A helical surface that mixes oily side chains with charged and polar ones poses a chemical problem: a binder must cover the oily parts without stranding polar groups that would otherwise bond to water. Our target, a DUF739 family protein, has such a surface, and our binder is a nanobody. All structures and binding outcomes here come from computation, not measurement.

The target sequence is MSFDYSKLLGRIIEKYGSQQEFAKAMSLSEKILSEKLNSKAYWKQKDIDKAVELLDIDREKIGIYFFNKKVQKV

The starting nanobody is QVQLQESGGGLVQAGGSLRLSCTASGRTLKGYHMGWFRQAPGKEREFVATVSASGGKLDYADSVKGRFTISRDNAKNTVYLQMNSLKPEDTAVYYCAAYNIGPLDPGRGQTYWGQGTQVTVSS

Predicted structure:
Amino acid sequence: MSFDYSKLLGRIIEKYGSQQEFAKAMSLSEKILSEKLNSKAYWKQKDIDKAVELLDIDREKIGIYFFNKKVQKV
Amino acid sequence: QVQLQESGGGLVQAGGSLRLSCTASGRTLKGYHMGWFRQAPGKEREFVATVSASGGKLDYADSVKGRFTISRDNAKNTVYLQMNSLKPEDTAVYYCAAYNIGPLDPGRGQTYWGQGTQVTVSS
Repeated sequence: MSFDYSKLLGRIIEKYGSQQEFAKAMSLSEKILSEKLNSKAYWKQKDIDKAVELLDIDREKIGIYFFNKKVQKV
Repeated sequence: QVQLQESGGGLVQAGGSLRLSCTASGRTLKGYHMGWFRQAPGKEREFVATVSASGGKLDYADSVKGRFTISRDNAKNTVYLQMNSLKPEDTAVYYCAAYNIGPLDPGRGQTYWGQGTQVTVSS
């Protein structure tokens, strides 16, 4: 199961200007953040909680940022 | 190295339309998500619209959905924002951004910003 993080990436760029700045705020390496955004590593509950706080995401909108399943057409 | 230049901003009356363009030089936009963001005086930067690297996925802020349309033309290395039914609250500097998720190049710049173009909507 993989998720589409394009909207999350857009929010990261909106609030932090780059993945690099957001990785610093998350205390993650750029590699680890990139792996999470590419569905090569999991988002732990604590990582989501920290990201939501840092990105000022309303609780009701967590689903659209972190749980947006990729559409499998055909 | 990607250099982005926005154009098409200006003054328009409420209810009017503008079309913004963002042209890249230095590298092709192929492989990049493209987005429009805006910032009004005294406010934080706000997401407006994005189009995926493939061109198949579009996303809009709720405040502009139904009024704005993003598109891209990779052959011209350009992304557009068609803005219809403009409101005074759309007044801002509009920035184009190119960004991607690069899994294994932590020193490479993955986000590029334009200098911005002013849009002013009079009531």

Numbering runs sequentially along each chain, without an antibody scheme. At the start, the binder's framework residues Phe37, Phe47 and Trp113 cover the target's Ile13, Glu14 and Gly17, while its CDR3 loop reaches Leu9 and Leu37. Binder residues Glu44, Lys57 and Asp59 form salt bridges with target Lys15, Asp4 and Lys7, respectively. Each step makes replacements in the template, the best design up to that point, and is compared with it.

A colleague thinks that histidine 33 to leucine, with proline 106 to arginine, weakens binding; would you agree? No, predicted binding is comparable, and the template stays. In CDR1, either side chain at 33 only grazes the target's Ser6 and Leu9, while CDR3 position 106 has no lasting contact before or after.

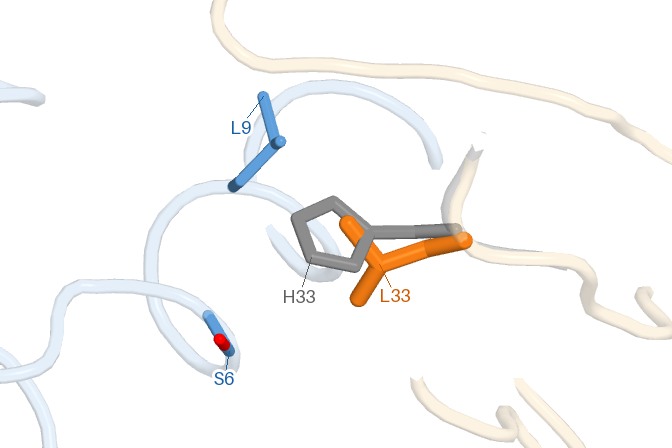
Histidine 33 to leucine beside Ser6 and Leu9, with the old side chain gray, the new one orange and target residues blue. Throughout, dashed lines are the polar contacts of just the one model drawn; the description keeps to bonds found in a majority of the models.

If we change aspartate 59 to glutamate and tyrosine 99 to tryptophan, do we lose affinity? Yes, predicted affinity falls sharply. In the template, CDR2's Asp59 pairs with target Lys7, and CDR3's Tyr99 lies against target Leu9, Gly10 and Ile13. Both replacements add bulk, but the variant cannot be placed reliably, so crowding is only a guess.

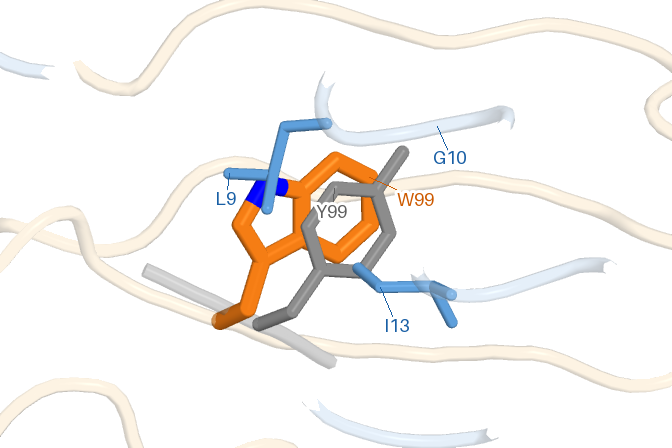
Tyrosine 99 to tryptophan near target Leu9, Gly10 and Ile13.

Can you tell me if tyrosine 99 to arginine, glycine 102 to glutamate and leucine 104 to isoleucine compromise binding? Yes, severely in the prediction, with no dependable complex. Arginine would bring charge to an oily patch, and glutamate may restrict the backbone that bonds to target Ser34. Leu104 only brushes target Lys31 in the template.

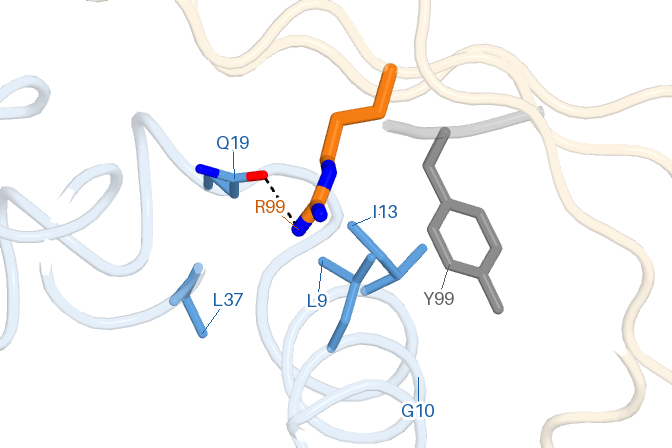
Tyrosine 99 to arginine among target Leu9, Gly10, Ile13, Gln19 and Leu37.

Is my colleague right to expect poorer binding from tyrosine 99, isoleucine 101 and glutamine 110 each to leucine? Yes, predicted binding is far poorer, and the arrangement is uncertain. The template's Ile101 rests against target Leu9, Leu37 and Asn38, while Gln110 skims Gln19. Leucine keeps 99 and 101 hydrophobic, so shape may matter too.

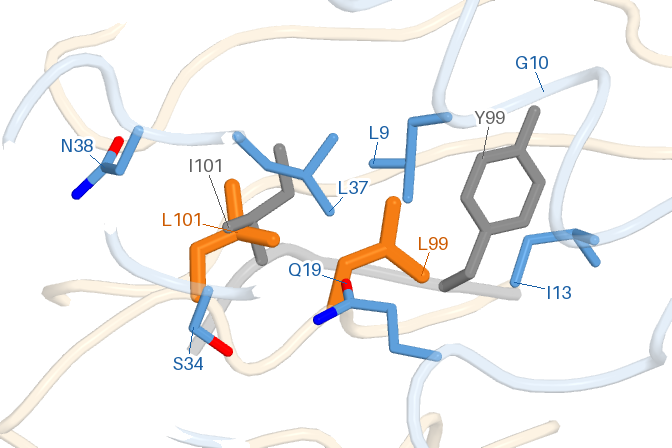
Tyrosine 99 and isoleucine 101 to leucine near target Leu9, Ile13 and Leu37.

Do we lose affinity with tyrosine 99 to threonine and isoleucine 101 to threonine? Yes, the predicted loss is large, again without a trustworthy structure. Shrinking both side chains may leave the target's Leu9 and Ile13 poorly covered, though we cannot tell which replacement matters. The starting design remains the template.

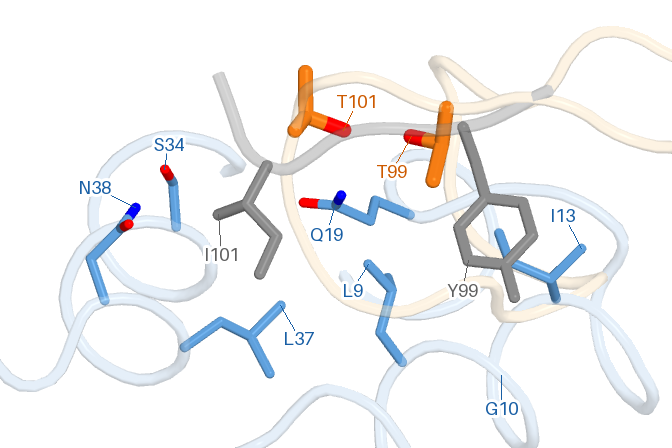
Tyrosine 99 and isoleucine 101 to threonine, laid onto the earlier pose near target Leu9, Ile13 and Leu37.

Do serine 54 to glycine, proline 106 to glycine and glycine 109 to alanine compromise binding? They don't; they strengthen predicted binding, and all enter the template. Positions 54 and 106 stay clear of the target, but 109, previously uninvolved, now touches Gln19 and bonds through its backbone to Gln20. The binder's Gly102 gains backbone bonds to Gln19 and Asn38, and its Arg108 pairs with Glu30, suggesting that CDR3 settles differently.

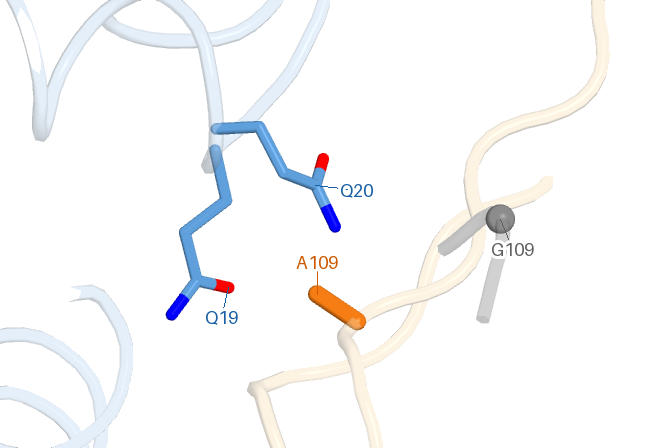
Glycine 109 to alanine beside target Gln19 and Gln20, with the old binder laid onto the new pose.

Would you share my colleague's view that leucine 58 to tyrosine and asparagine 100 to proline bind more poorly? Predicted binding is comparable, so neither is kept. Position 58 stays off the interface. Pro100 makes a backbone bond to target Gln19, which Asn100 only grazes, but the binder's Gly102 loses its bonds, perhaps an even trade.

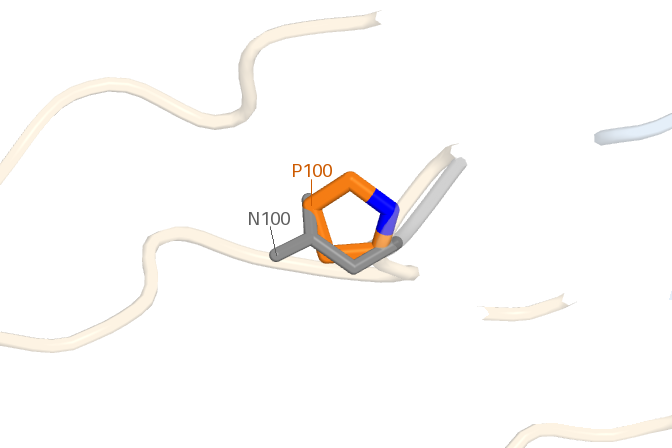
Asparagine 100 to proline, with no target residue close enough to draw.

If we make tyrosine 99 to phenylalanine and leucine 104 to aspartate, does affinity fall? No, predicted affinity is kept, and the template stands. Phe99 still covers target Leu9 and Ile13, suggesting that the hydroxyl is dispensable. Position 104 exchanges contact with target Glu35, Asn38 and Lys40 for a salt bridge to Lys40.

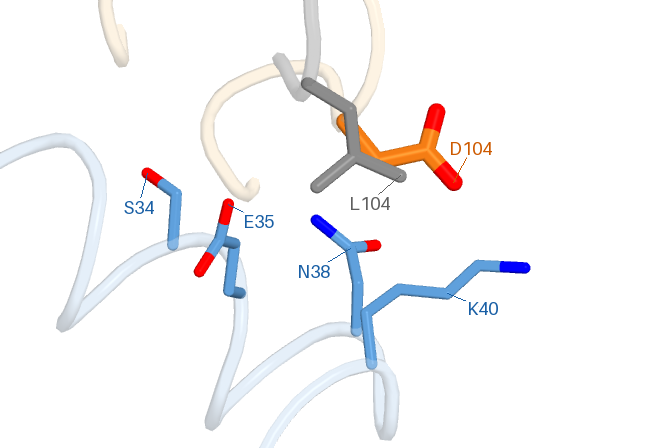
Leucine 104 to aspartate near target Glu35, Asn38 and Lys40.

Is binding compromised by glycine 102 to tyrosine and leucine 104 to serine? Yes, predicted binding is weaker. Tyr102 merely brushes target Asn38, without glycine's backbone bonds to Gln19 and Asn38. The short Ser104 gives up leucine's contacts and offers no salt bridge in return.

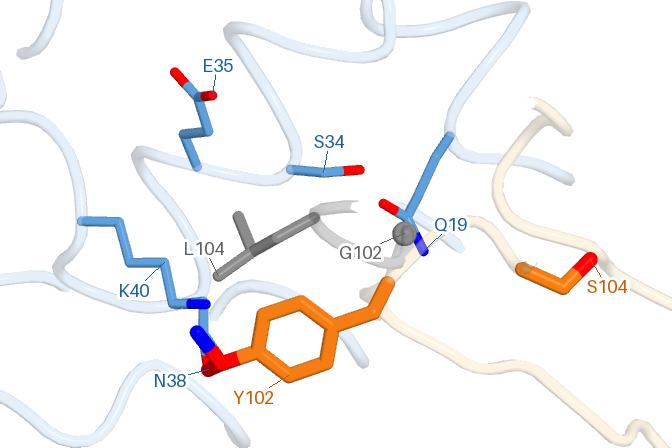
Glycine 102 to tyrosine and leucine 104 to serine near target Gln19, Glu35, Asn38 and Lys40.

My colleague expects aspartate 59 to valine and leucine 104 to arginine to bind less well; do you? Your colleague is right, by the prediction. Uncharged valine cannot keep the salt bridge to target Lys7. Arg104 still touches Asn38 and Lys40, but a positive charge beside that lysine may be unwelcome.

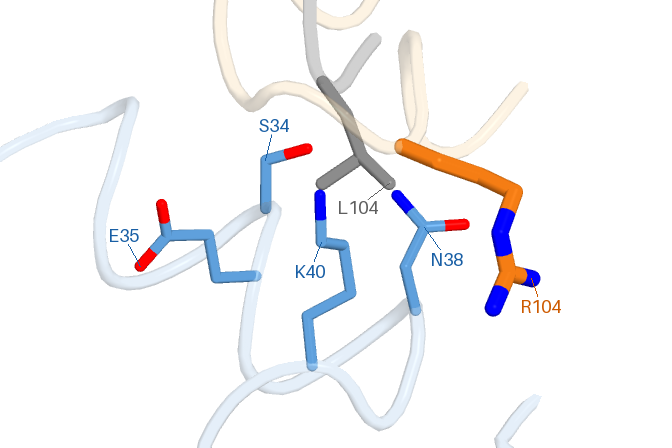
Leucine 104 to arginine near target Glu35, Asn38 and Lys40.

Do we give up affinity with isoleucine 101 to threonine and proline 103 to aspartate? No, we gain predicted affinity, and both are carried forward. Isoleucine offers oily contact with target Leu9 and Leu37; threonine keeps Leu37, hydrogen-bonds to Asn38 and makes a backbone bond to Ser34. That dual character may suit this boundary, although Gly102 loses its bonds. Pro103 skims Ser34, whereas Asp103 has no persistent partner here. The earlier Thr101 variant differed in several ways, including lacking the ring at 99.

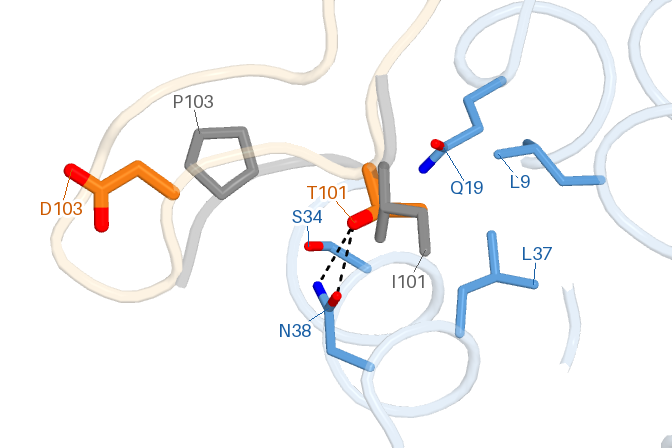
Isoleucine 101 to threonine and proline 103 to aspartate near target Leu9, Ser34, Leu37 and Asn38.

Can you tell if glycine 55 to aspartate and aspartate 105 to threonine compromise binding? They strengthen it in the prediction, giving a new template. Neither position holds the target before or after. The binder's Thr101 gains a backbone bond to Gln19 while its Arg108 loses Glu30, so the contacts offer no clear explanation.

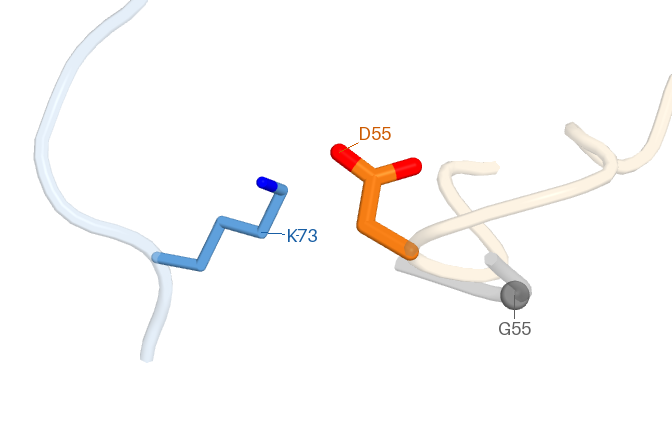
Glycine 55 to aspartate, with target Lys73.

Is it true, as my colleague thinks, that alanine 109 to tyrosine and threonine 111 to isoleucine weaken binding? Yes, predicted binding is far weaker. The small template residues sit against target Gln19 and Ser18, respectively. Larger, oilier ones may not fit this polar edge, but there is no credible complex to inspect.

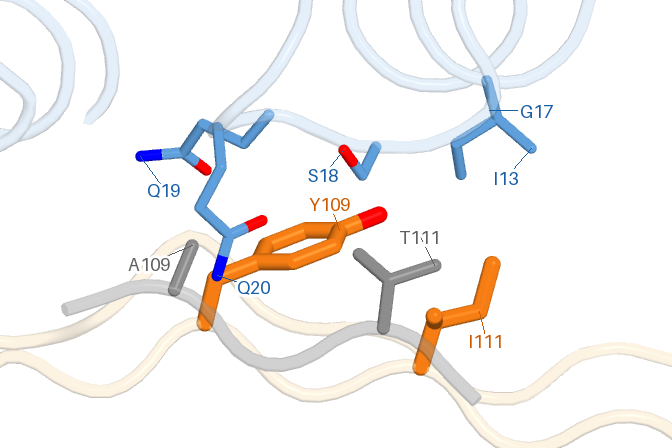
Alanine 109 to tyrosine and threonine 111 to isoleucine near target Ser18, Gln19 and Gln20.

If we make threonine 101 to tryptophan and glycine 102 to arginine, do we lose affinity? Yes, predicted affinity falls a long way. Trp101 touches target Leu9, Leu37 and Asn38 but drops threonine's bonds to Gln19 and Asn38, and Arg102 hardly engages. The binder's Asp103, which pairs with Lys40 in this template, loses that bridge. The added bulk may displace the loop.

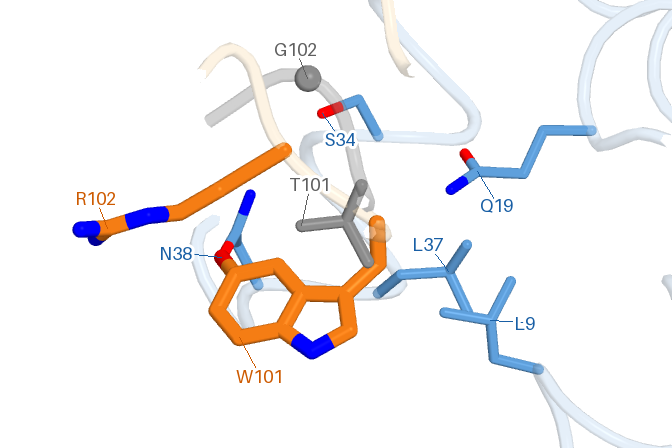
Threonine 101 to tryptophan and glycine 102 to arginine near target Leu9, Gln19, Leu37 and Asn38.

Will tyrosine 99 to phenylalanine and glutamine 110 to glutamate compromise binding? No, predicted binding strengthens, and both join the template. The ring still covers target Leu9 and Ile13, and position 110 has no regular partner either way. The contacts do not explain the gain, and Phe99 brought none in its earlier pairing.

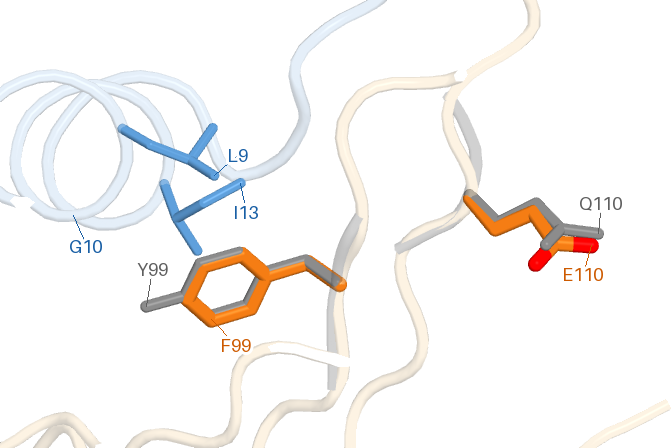
Tyrosine 99 to phenylalanine and glutamine 110 to glutamate, with target Leu9, Gly10 and Ile13.

Should we believe my colleague that histidine 33 to methionine and phenylalanine 99 to isoleucine bind more poorly? Yes, predicted binding declines. Met33 adds target Ser6 to histidine's Leu9 contact, and Ile99 still reaches Leu9 and Ile13. Yet the binder's Thr101 loses its bond to Gln19 and Asp103 its bridge to Lys40, so a flat ring may support the loop better.

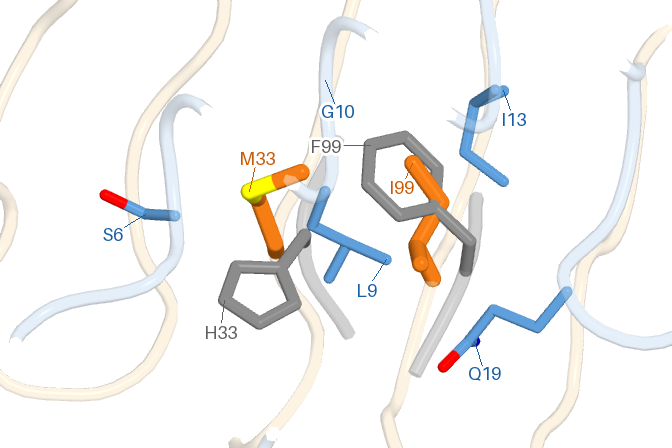
Histidine 33 to methionine and phenylalanine 99 to isoleucine near target Ser6, Leu9 and Ile13.

Does affinity drop with lysine 30 to serine, aspartate 103 to tyrosine and arginine 108 to glutamate? Yes, predicted affinity falls. Position 30 stays away from the target. Tyr103 spreads over target Glu35, Asn38 and Lys40 but forfeits the salt bridge, and Glu108 puts negative charge near target Glu30, where arginine made light contact. Either could contribute.

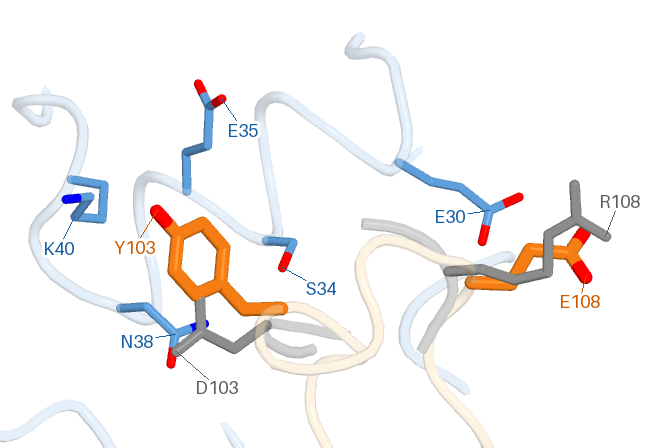
Aspartate 103 to tyrosine and arginine 108 to glutamate near target Glu30, Asn38 and Lys40.

Can you tell me if serine 52 to threonine, aspartate 59 to glutamate and threonine 101 to phenylalanine compromise binding? Yes, the predicted damage is large. Position 52 still skims target Ser6, and Glu59 keeps the Lys7 bridge. Phe101 reaches target Tyr5, Leu9 and Leu37 but loses the bonds to Gln19 and Asn38, while Asp103 parts from Lys40. The resemblance to Trp101 makes bulk there the likeliest cause.

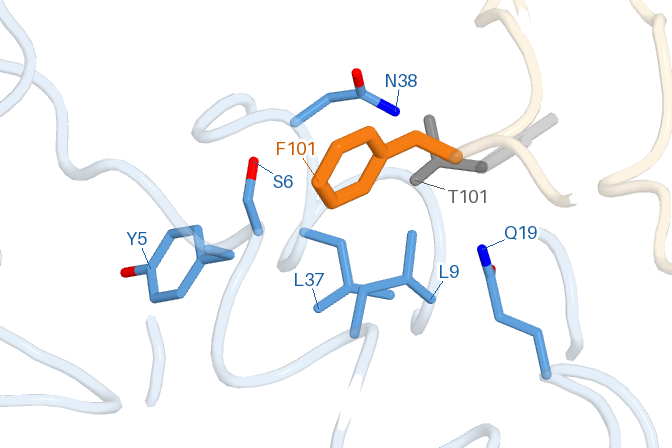
Threonine 101 to phenylalanine among target Tyr5, Leu9, Gln19, Leu37 and Asn38.

My colleague suspects that lysine 57 to leucine and aspartate 59 to serine weaken binding; what is your opinion? Your colleague is right, as modelled. CDR2's salt bridges to target Asp4 and Lys7 both dwindle to glancing contacts, suggesting that complementary charge is useful here.

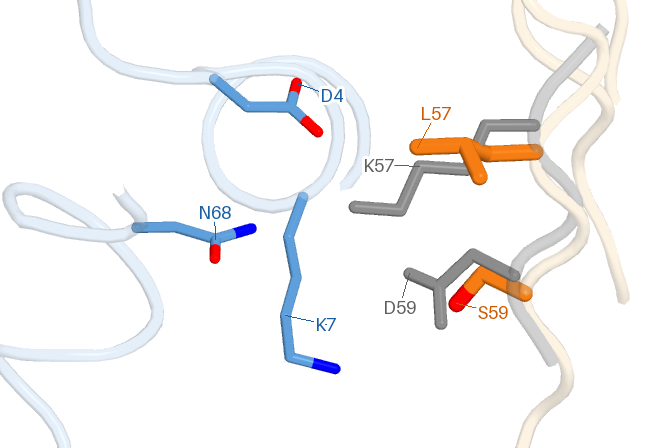
Lysine 57 to leucine and aspartate 59 to serine near target Asp4 and Lys7.

The best design overall is the template holding Gly54, Asp55, Phe99, Thr101, Asp103, Thr105, Gly106, Ala109 and Glu110. It is predicted to bind far better than the start, with a confidently modelled interface.

Its sequence is QVQLQESGGGLVQAGGSLRLSCTASGRTLKGYHMGWFRQAPGKEREFVATVSAGDGKLDYADSVKGRFTISRDNAKNTVYLQMNSLKPEDTAVYYCAAFNTGDLTGGRAETYWGQGTQVTVSS

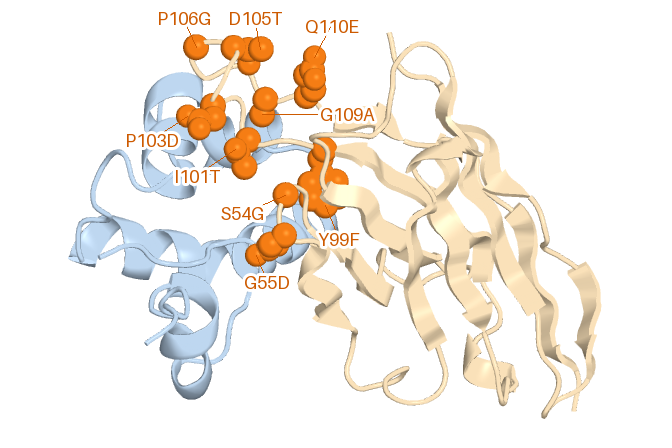
The final complex, with the target pale blue, the binder pale orange and side chains that differ from the start as orange spheres.

What, then, does this target want? The predictions favor phenylalanine or tyrosine at binder position 99, over the target's Leu9 and Ile13, beside the framework's Phe37, Phe47 and Trp113, which were never varied. At 101 they favor a compact residue, particularly threonine, which touches Leu9 while bonding to Gln19, Ser34 and Asn38. They also favor glycine at 102, small residues at 109 and 111, and matched charges around the rim: binder Lys57, Asp59 and Asp103 against target Asp4, Lys7 and Lys40, with Glu44 still facing Lys15.

Because replacements always came in groups, each preference is an inference. With that caution, the predictions argue against tryptophan or nonaromatic residues at 99, bulk at 101, 102, 109 or 111, removal of the CDR2 charges, and like charges beside the target's Glu30 or Lys40.